Scientist: The target is a DUF1488 family protein from Hyphomicrobiales.

Target sequence: MGSYRISVRRDIALAEFSVGVHDESCKSLARVDALSTMHAKKVARDLISLVRRRDPDGVFTVRRDLRPTA

Starting antibody Fv, numbered sequentially along each chain: VH: QVQLQQSGAELARPGASVKLSCKATGYDLINLDIQWVKQRPGQGMEWIGAILLALGYTRYTQKFKGKATLTADKSSSTAFMQLRSLASEDSAVYYCARRYNGDYLNYFDYWGQGTTLTVSS VL: QAVVTQESALTTSPGETVTLTCRSSTGAVTPGNYPNWVQEKPDHLFTGLIGGTSNRVPGVPARFSGSLIGDKAALTITGAQTEDEAIYFCALRYSGQWVFGGGTKLTVL

Co-folded model of the target and the binder:
Amino acid sequence: MGSYRISVRRDIALAEFSVGVHDESCKSLARVDALSTMHAKKVARDLISLVRRRDPDGVFTVRRDLRPTA
Amino acid sequence: QVQLQQSGAELARPGASVKLSCKATGYDLINLDIQWVKQRPGQGMEWIGAILLALGYTRYTQKFKGKATLTADKSSSTAFMQLRSLASEDSAVYYCARRYNGDYLNYFDYWGQGTTLTVSS
Amino acid sequence: QAVVTQESALTTSPGETVTLTCRSSTGAVTPGNYPNWVQEKPDHLFTGLIGGTSNRVPGVPARFSGSLIGDKAALTITGAQTEDEAIYFCALRYSGQWVFGGGTKLTVL
Repeated sequence: MGSYRISVRRDIALAEFSVGVHDESCKSLARVDALSTMHAKKVARDLISLVRRRDPDGVFTVRRDLRPTA
Repeated sequence: QVQLQQSGAELARPGASVKLSCKATGYDLINLDIQWVKQRPGQGMEWIGAILLALGYTRYTQKFKGKATLTADKSSSTAFMQLRSLASEDSAVYYCARRYNGDYLNYFDYWGQGTTLTVSS
Repeated sequence: QAVVTQESALTTSPGETVTLTCRSSTGAVTPGNYPNWVQEKPDHLFTGLIGGTSNRVPGVPARFSGSLIGDKAALTITGAQTEDEAIYFCALRYSGQWVFGGGTKLTVL
């Protein structure tokens, strides 16, 4: 049973979002672009579902990060 | 180890359709965000669009909406691009490339060898 | 649509430092454009070098570095080598889409 982190970030300069998933060692497994908050929520659900096919008992923590990208 | 293998050269007549392929090996499917790029002789490159294979999400430049259709076969880790209503301006070398955006790295790291499409009457 | 502009050609010598630039028609290049640099060698051999302004693709030699200089993205080759003779493309991201520059032909004599 792995622990995973879902991060939702906003790119203020481009008015875009991205949704990432990291494993417990902080390795980035994926980061997917989104165009809105609603799209970002769907992406997060899809990424969780994708990871659960490989780790059905995985535990997920969701974080929101509204800071601009560097 | 990590490789993108594209399908062979295509010769087509105006008005036909063609389907190009890009097979990925050495990648985790979750990390296959495949980009398609057009390069005409003596010209720069045009980004056509992208497909995230694991989820089927697509994005296109406005110019290529209606011209290009991106699909994927997840079981073979293969991306496809169909080009319809071919015309002479579609003659080009088409590349696939992987974009990696883990932790905002956001680079195009590996590129296929290109597929040459010739459209002639 | 945005236009991305690069020098058409530059000449350098082995051991010299050369800087290639990438300009956006929409204004100053920012980190939000995720500047990318890609190398094309003969026979359509493409290799990614830099993404997200300064992030080197694993395996790329340390002599390649990326930055923002003034209003432009820049690729700097510190201590150019003859094998660096190639065409270099930059790409900038705008609203989820990418625009490539025309490419810079670097000659190393």

All structures and binding effects here are computed by a model, not measured.

The first step puts leucine in place of light Arg93, in CDR-L3, which forms salt bridges with target Glu16 and Asp33. Is the predicted effect on affinity positive, negative or null?

Colleague: Negative, most likely, so the starting design remains the incumbent. The model cannot place the variant confidently. Leucine has no charge to offer those acidic strand residues, which probably explains the loss.

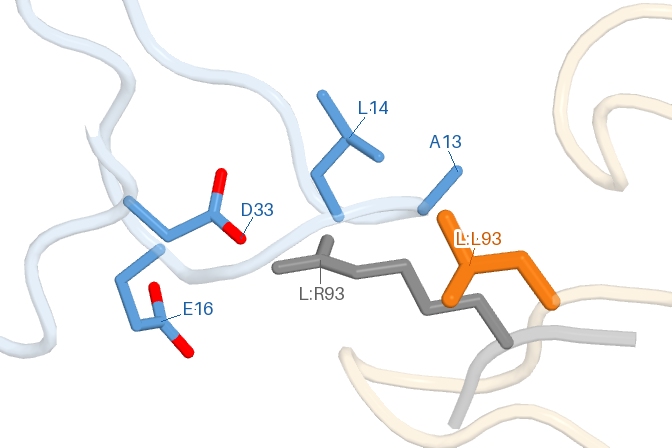
Leucine in place of light Arg93 near target Glu16 and Asp33, with the old side chain gray, the new one orange and target residues blue. The close-ups each come from a single predicted structure, whose polar contacts are dashed; the discussion ignores those that don't recur across predictions.

Scientist: Next is tyrosine in place of light Gly32, in CDR-L1, which grazes target Leu14. What is the predicted consequence for binding?

Colleague: None. The incumbent stays. The ring lies against target Asp11, Ala13, Leu14 and Thr69, so there is room for it, but the added contact brings no clear benefit.

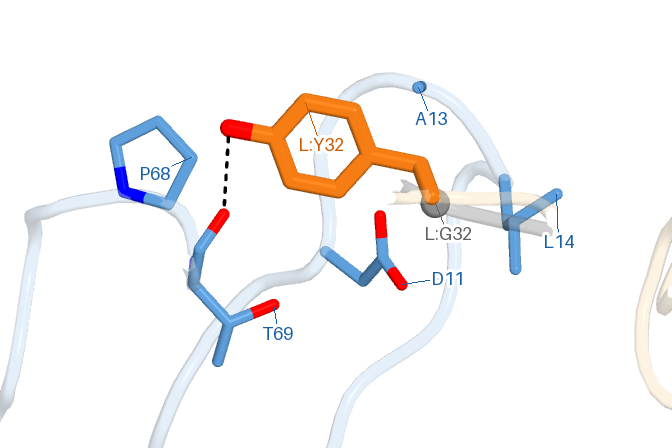
Tyrosine in place of light Gly32, with target Asp11, Ala13, Leu14 and Thr69.

Scientist: In CDR-H3, take tyrosine in place of heavy Asn101, glutamine in place of Asp103 and glutamate in place of Tyr104. Asn101 rests on target Arg31, and Asp103 hydrogen-bonds to His22. Tyr104 packs against Arg9 and Arg31 and hydrogen-bonds to Ser18 and Arg31. Would this hurt the modelled grip?

Colleague: Yes, badly, and the step is discarded. No reliable pose emerges. The loop may lose its fit against the target's strands, but no single replacement can be blamed.

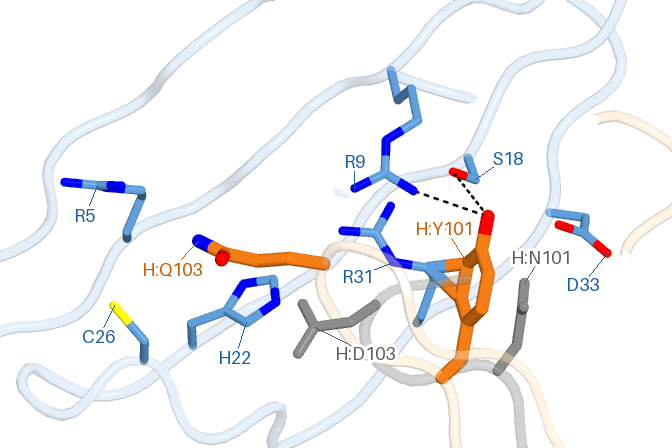
Tyrosine in place of heavy Asn101 and glutamine in place of Asp103, with target Arg9, His22 and Arg31.

Scientist: How would you rate threonine alone in place of heavy Tyr104, the residue touching target Arg9, Ser18 and Arg31?

Colleague: Null for predicted affinity, so the incumbent stands. Threonine makes no lasting contact, while heavy Asp103 gains a salt bridge to target Arg31 and a backbone hydrogen bond to Arg9. Despite its contacts, the tyrosine seems dispensable.

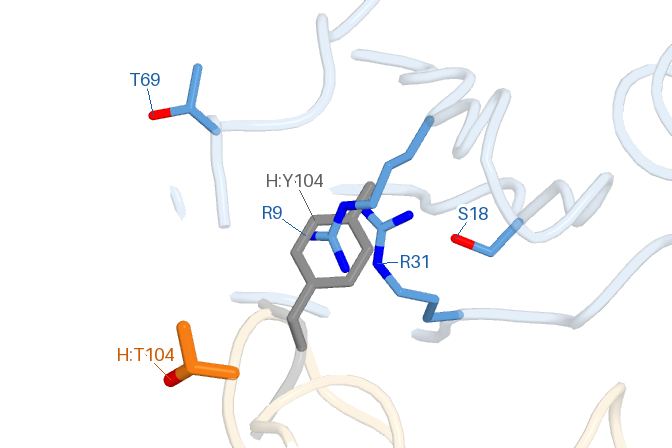
Threonine in place of heavy Tyr104, with target Arg9, Ser18 and Arg31.

Scientist: Heavy Tyr57, in CDR-H2, packs against target Val32 and Val43 and hydrogen-bonds to Asp46. What is the prediction for isoleucine in its place?

Colleague: Decline. It is steep, and we keep tyrosine. The pose becomes uncertain. Isoleucine is hydrophobic but shorter and without a hydroxyl, so it probably cannot both bridge the strand and helix and pair with the aspartate.

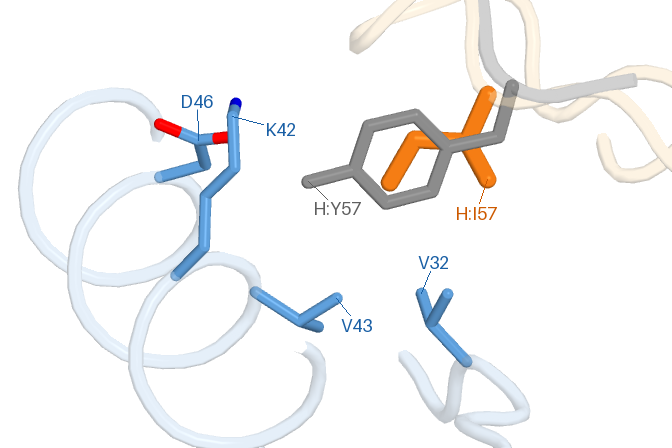
Isoleucine in place of heavy Tyr57, with target Val32, Val43 and Asp46.

Scientist: Would serine in place of light Pro31, a CDR-L1 residue with no stable target contact, weaken the grip?

Colleague: No, predicted binding holds steady, and the incumbent stays. Serine only brushes target Ala70, at the chain's end, so this position looks peripheral.

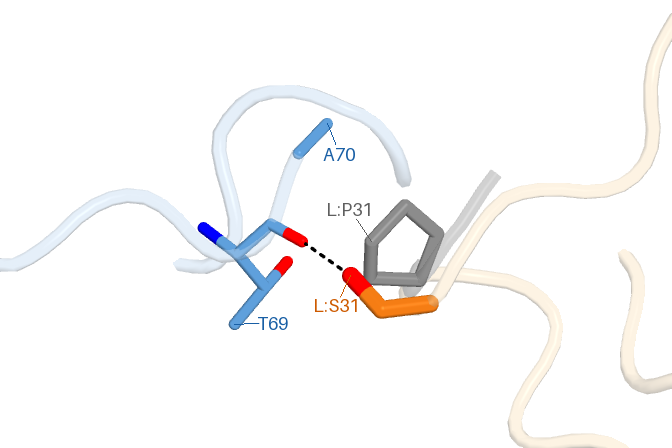
Serine in place of light Pro31, with target Thr69 and Ala70.

Scientist: Return to heavy Tyr104 and its contacts with target Arg9, Ser18 and Arg31. Is arginine in its place positive, negative or null?

Colleague: Null, the model suggests, and it is not adopted. Arginine just skims target Arg9. As with threonine, losing the ring costs little, which suggests the interface does not depend on it.

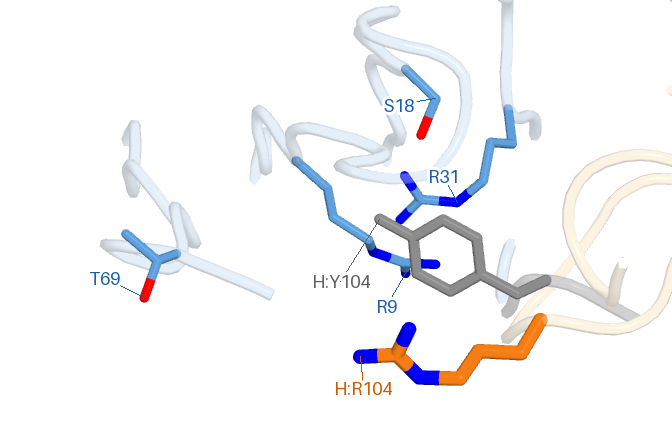
Arginine in place of heavy Tyr104, with target Arg9, Ser18 and Arg31.

Scientist: Light Ser95, in CDR-L3, lightly touches target Glu16. Give me a word for the predicted effect of threonine in its place.

Colleague: Improvement. This becomes the incumbent. Threonine hydrogen-bonds to the backbone of target Leu14 and packs against Glu16, and light Arg93 now reaches Leu14 too. A slightly bulkier but still small residue may seat the loop better.

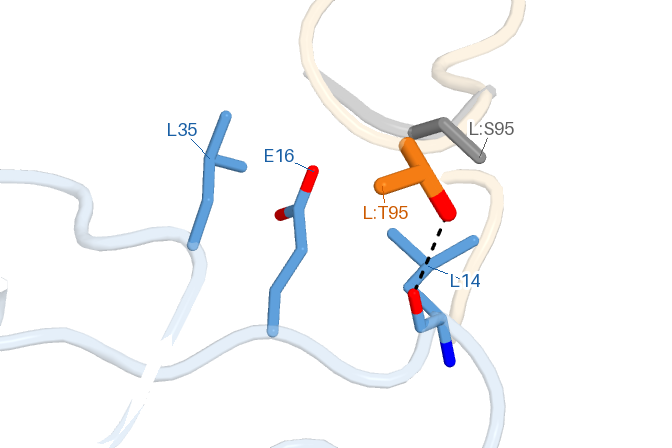
Threonine in place of light Ser95, with target Leu14, Glu16 and Leu35.

Scientist: Now combine glutamine in place of heavy Leu55, serine in place of heavy Asn101 and valine in place of light Gly32. Leu55, in CDR-H2, lies against target Asp46 and Leu50, Asn101 against Arg31, and Gly32 grazes Asp11 and Leu14. Does the grip suffer?

Colleague: Yes, predicted binding falls sharply, and the incumbent is retained. No placement is trustworthy. Polar glutamine may suit the helix's hydrophobic face poorly, though its effect is not isolated.

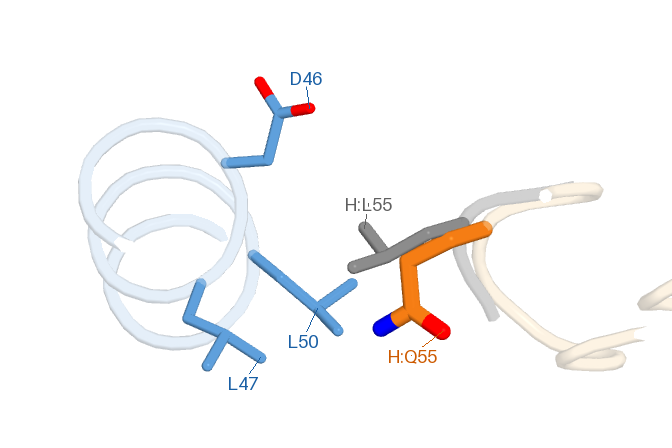
Glutamine in place of heavy Leu55, overlaid on the earlier design's pose, with target Asp46, Leu47 and Leu50.

Scientist: Rate tyrosine in place of heavy Asn101, leucine in place of light Arg93 and serine in place of light Thr95. Asn101 contacts target Arg31, Arg93 touches Leu14 and pairs with Glu16 and Asp33, and Thr95 engages Leu14 and Glu16.

Colleague: Strongly negative in the prediction, so none is kept. The pose is again unresolved. This repeats the unfavorable Arg93 replacement and undoes the threonine gain, so it says little about tyrosine at heavy 101.

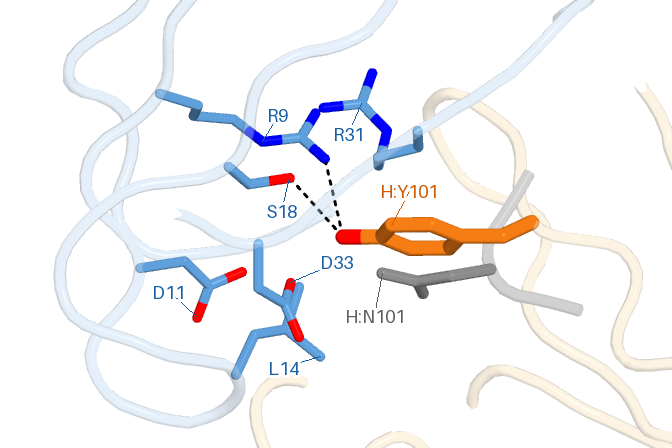
Tyrosine in place of heavy Asn101, with target Ser18, Arg31 and Asp33.

Scientist: And phenylalanine alone in place of heavy Asn101, against target Arg31? A verdict on the modelled result.

Colleague: Improvement. It joins light Thr95 in the new incumbent. The ring spans target Ser18, Arg31 and Asp33, plausibly covering more of the strand surface than asparagine can. Heavy Asp103 gains a backbone hydrogen bond to target Arg9, while heavy Tyr104 lets go of Arg31.

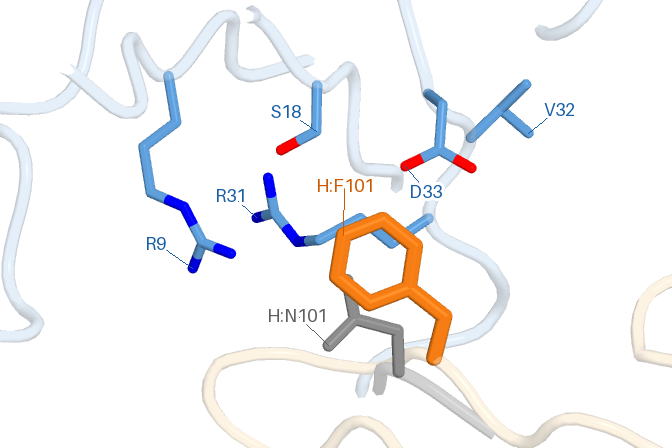
Phenylalanine in place of heavy Asn101, with target Ser18, Arg31 and Asp33.

Scientist: On the heavy chain, consider valine in place of Ile30, aspartate in place of Arg59 and tyrosine in place of Arg99. Ile30, in CDR-H1, contacts target Ala30, Leu50 and Arg54. Arg59, in CDR-H2, rests on Leu35, and Arg99, in CDR-H3, forms a salt bridge with Asp33. Would that loosen the hold?

Colleague: Yes, the model expects much weaker binding, so the incumbent stays. It finds no convincing pose. Removing positive charge and adding an acid near target Asp33 is a plausible cause, but the replacements cannot be separated.

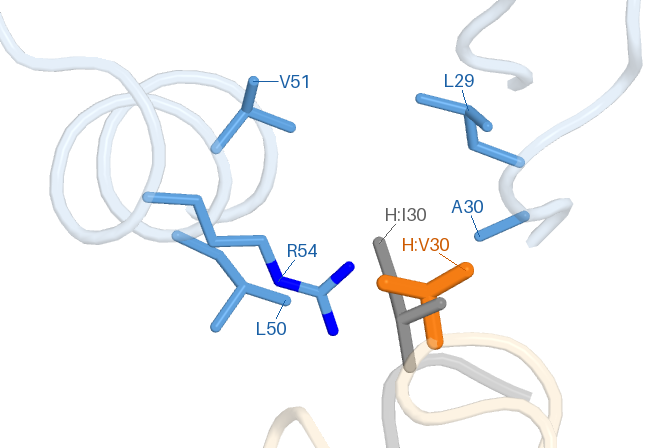
Valine in place of heavy Ile30, overlaid on the earlier design's pose, with target Ala30, Leu50 and Arg54.

Scientist: Heavy Gly102, in CDR-H3, brushes target Ser28 and Arg31. How does aspartate in its place rate?

Colleague: Null for predicted affinity, and glycine stays. Aspartate rests on target Ser28, and heavy Phe101 gains a backbone hydrogen bond with Arg31, while heavy Ile30 loses contact with Arg54. These shifts may offset each other.

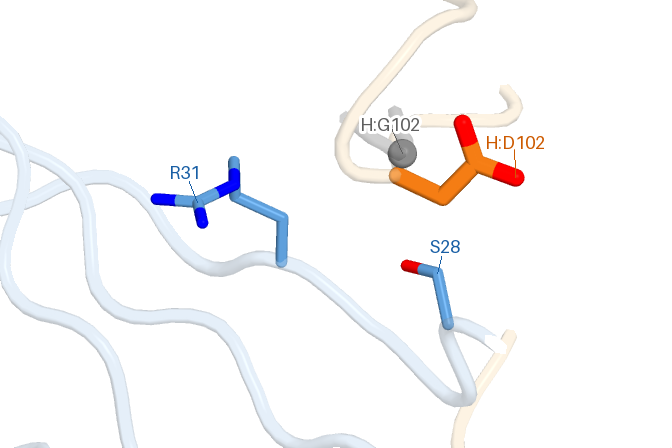
Aspartate in place of heavy Gly102, with target Ser28 and Arg31.

Scientist: Try leucine in place of heavy Phe101 and proline in place of both heavy Gly102 and light Gly96. Phe101 covers target Ser18, Arg31 and Asp33, Gly102 skims Ser28 and Arg31, and Gly96's backbone, in CDR-L3, hydrogen-bonds to Glu16. Your prediction?

Colleague: Decline. It is large, and the step is dropped. The model settles on no pose. Proline restricts a loop and lacks a backbone NH, and leucine removes the favored ring, so any of these could contribute.

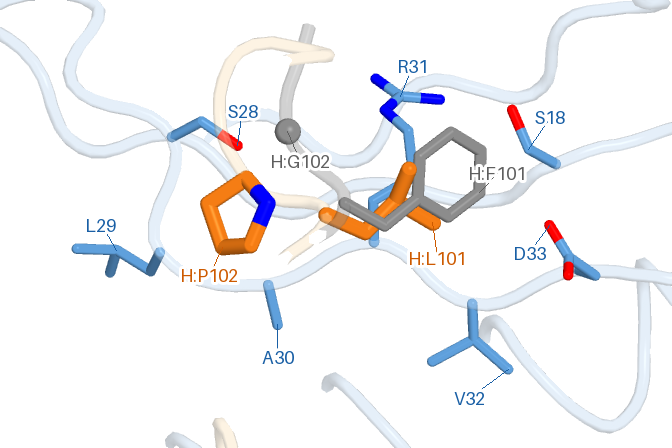
Leucine in place of heavy Phe101 and proline in place of Gly102, with target Ser18, Ser28, Arg31 and Asp33.

Scientist: In this incumbent, light Arg93 touches target Leu14 and pairs with Glu16 and Asp33. Would leucine alone in its place hurt here?

Colleague: Yes, predicted binding weakens greatly, so arginine stays. Leucine keeps the Leu14 contact, but the salt bridges vanish, light Gly96 loses its bond to Glu16, and heavy Arg59 leaves Leu35. Hydrophobic contact apparently cannot substitute for the charge.

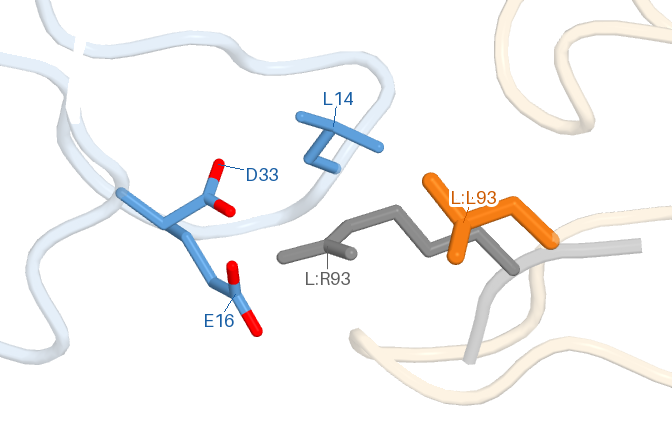
Leucine in place of light Arg93, with target Leu14, Glu16 and Asp33.

Scientist: Rate aspartate in place of light Asn33, a CDR-L1 residue that only grazes target Leu14.

Colleague: Strongly negative, by the prediction, and the incumbent holds. No dependable pose remains, which so slight a contact does not explain. The new charge might be repelled by target Asp11 or Glu16, or might disturb the loop.

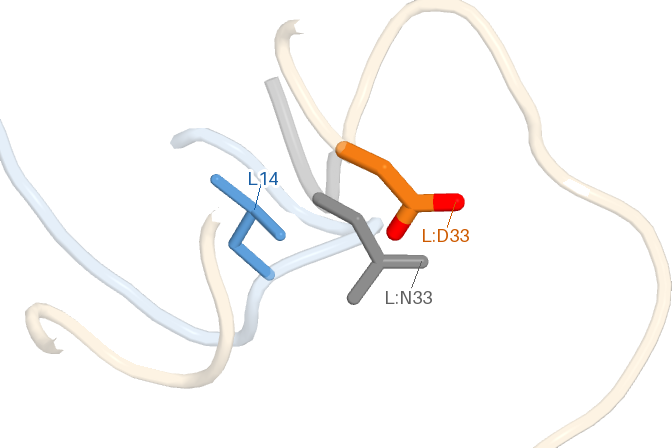
Aspartate in place of light Asn33, with target Leu14.

Scientist: Take phenylalanine in place of heavy Leu52, aspartate in place of heavy Gly102 and alanine in place of light Thr95. Leu52, in CDR-H2, packs against target Val32. Gly102 brushes Ser28 and Arg31, and Thr95 now only grazes Leu14 and Glu16. A verdict on the expected binding?

Colleague: Improvement. All three enter the incumbent. Phe52 still rests on target Val32, while Asp102 and Ala95 make only light contacts. Heavy Arg59 trades target Leu35 for a hydrogen bond to the Ala34 backbone, and heavy Asp103 gains a salt bridge with Arg31, though it also nears Asp65. No replacement can take sole credit, and aspartate alone was neutral. Threonine's hydroxyl seems unnecessary in this setting.

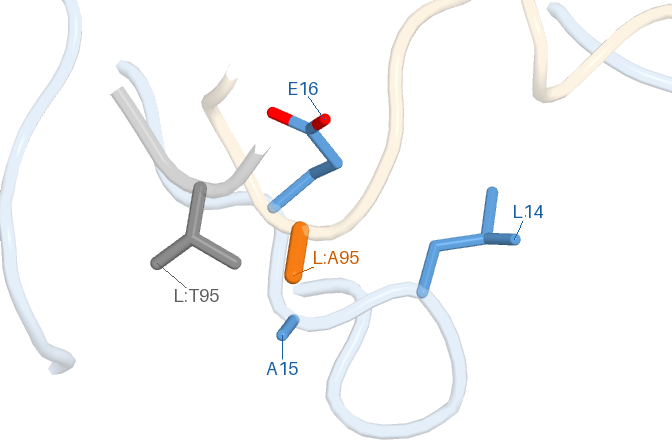
Alanine in place of light Thr95, with target Leu14, Ala15 and Glu16.

Scientist: Which design comes out best overall?

Colleague: This one, predicted to bind far better than the start, with a confidently modelled interface. It carries heavy Phe52, Phe101 and Asp102 and light Ala95.

Final sequence: VH: QVQLQQSGAELARPGASVKLSCKATGYDLINLDIQWVKQRPGQGMEWIGAIFLALGYTRYTQKFKGKATLTADKSSSTAFMQLRSLASEDSAVYYCARRYFDDYLNYFDYWGQGTTLTVSS VL: QAVVTQESALTTSPGETVTLTCRSSTGAVTPGNYPNWVQEKPDHLFTGLIGGTSNRVPGVPARFSGSLIGDKAALTITGAQTEDEAIYFCALRYAGQWVFGGGTKLTVL

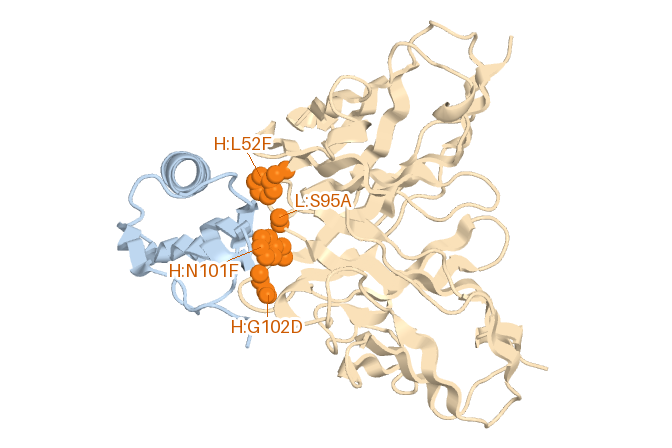
The final complex, with the target pale blue, the binder pale orange and side chains differing from the start as orange spheres.

Scientist: So what does this target want from a binder?

Colleague: The predictions favor positive charge facing target Glu16 and Asp33, from light Arg93 and probably heavy Arg99. They favor tyrosine at heavy 57, spanning target Val32 and Val43 and bonding to Asp46, and phenylalanine at heavy 101 against Ser18 and Arg31. Hydrophobic heavy Ile30, Phe52 and Leu55 cover the patch around target Val32, Leu47 and Leu50, and heavy Asp28 and Asp103 pair with Arg54 and Arg31, though none of these is tested alone. Small residues suit light 95, while heavy 102 and 104 and light 31 and 32 tolerate some change.

The predictions argue against leucine at light 93, isoleucine at heavy 57 and aspartate at light 33, and less conclusively against glutamine at heavy 55 or prolines at heavy 102 and light 96.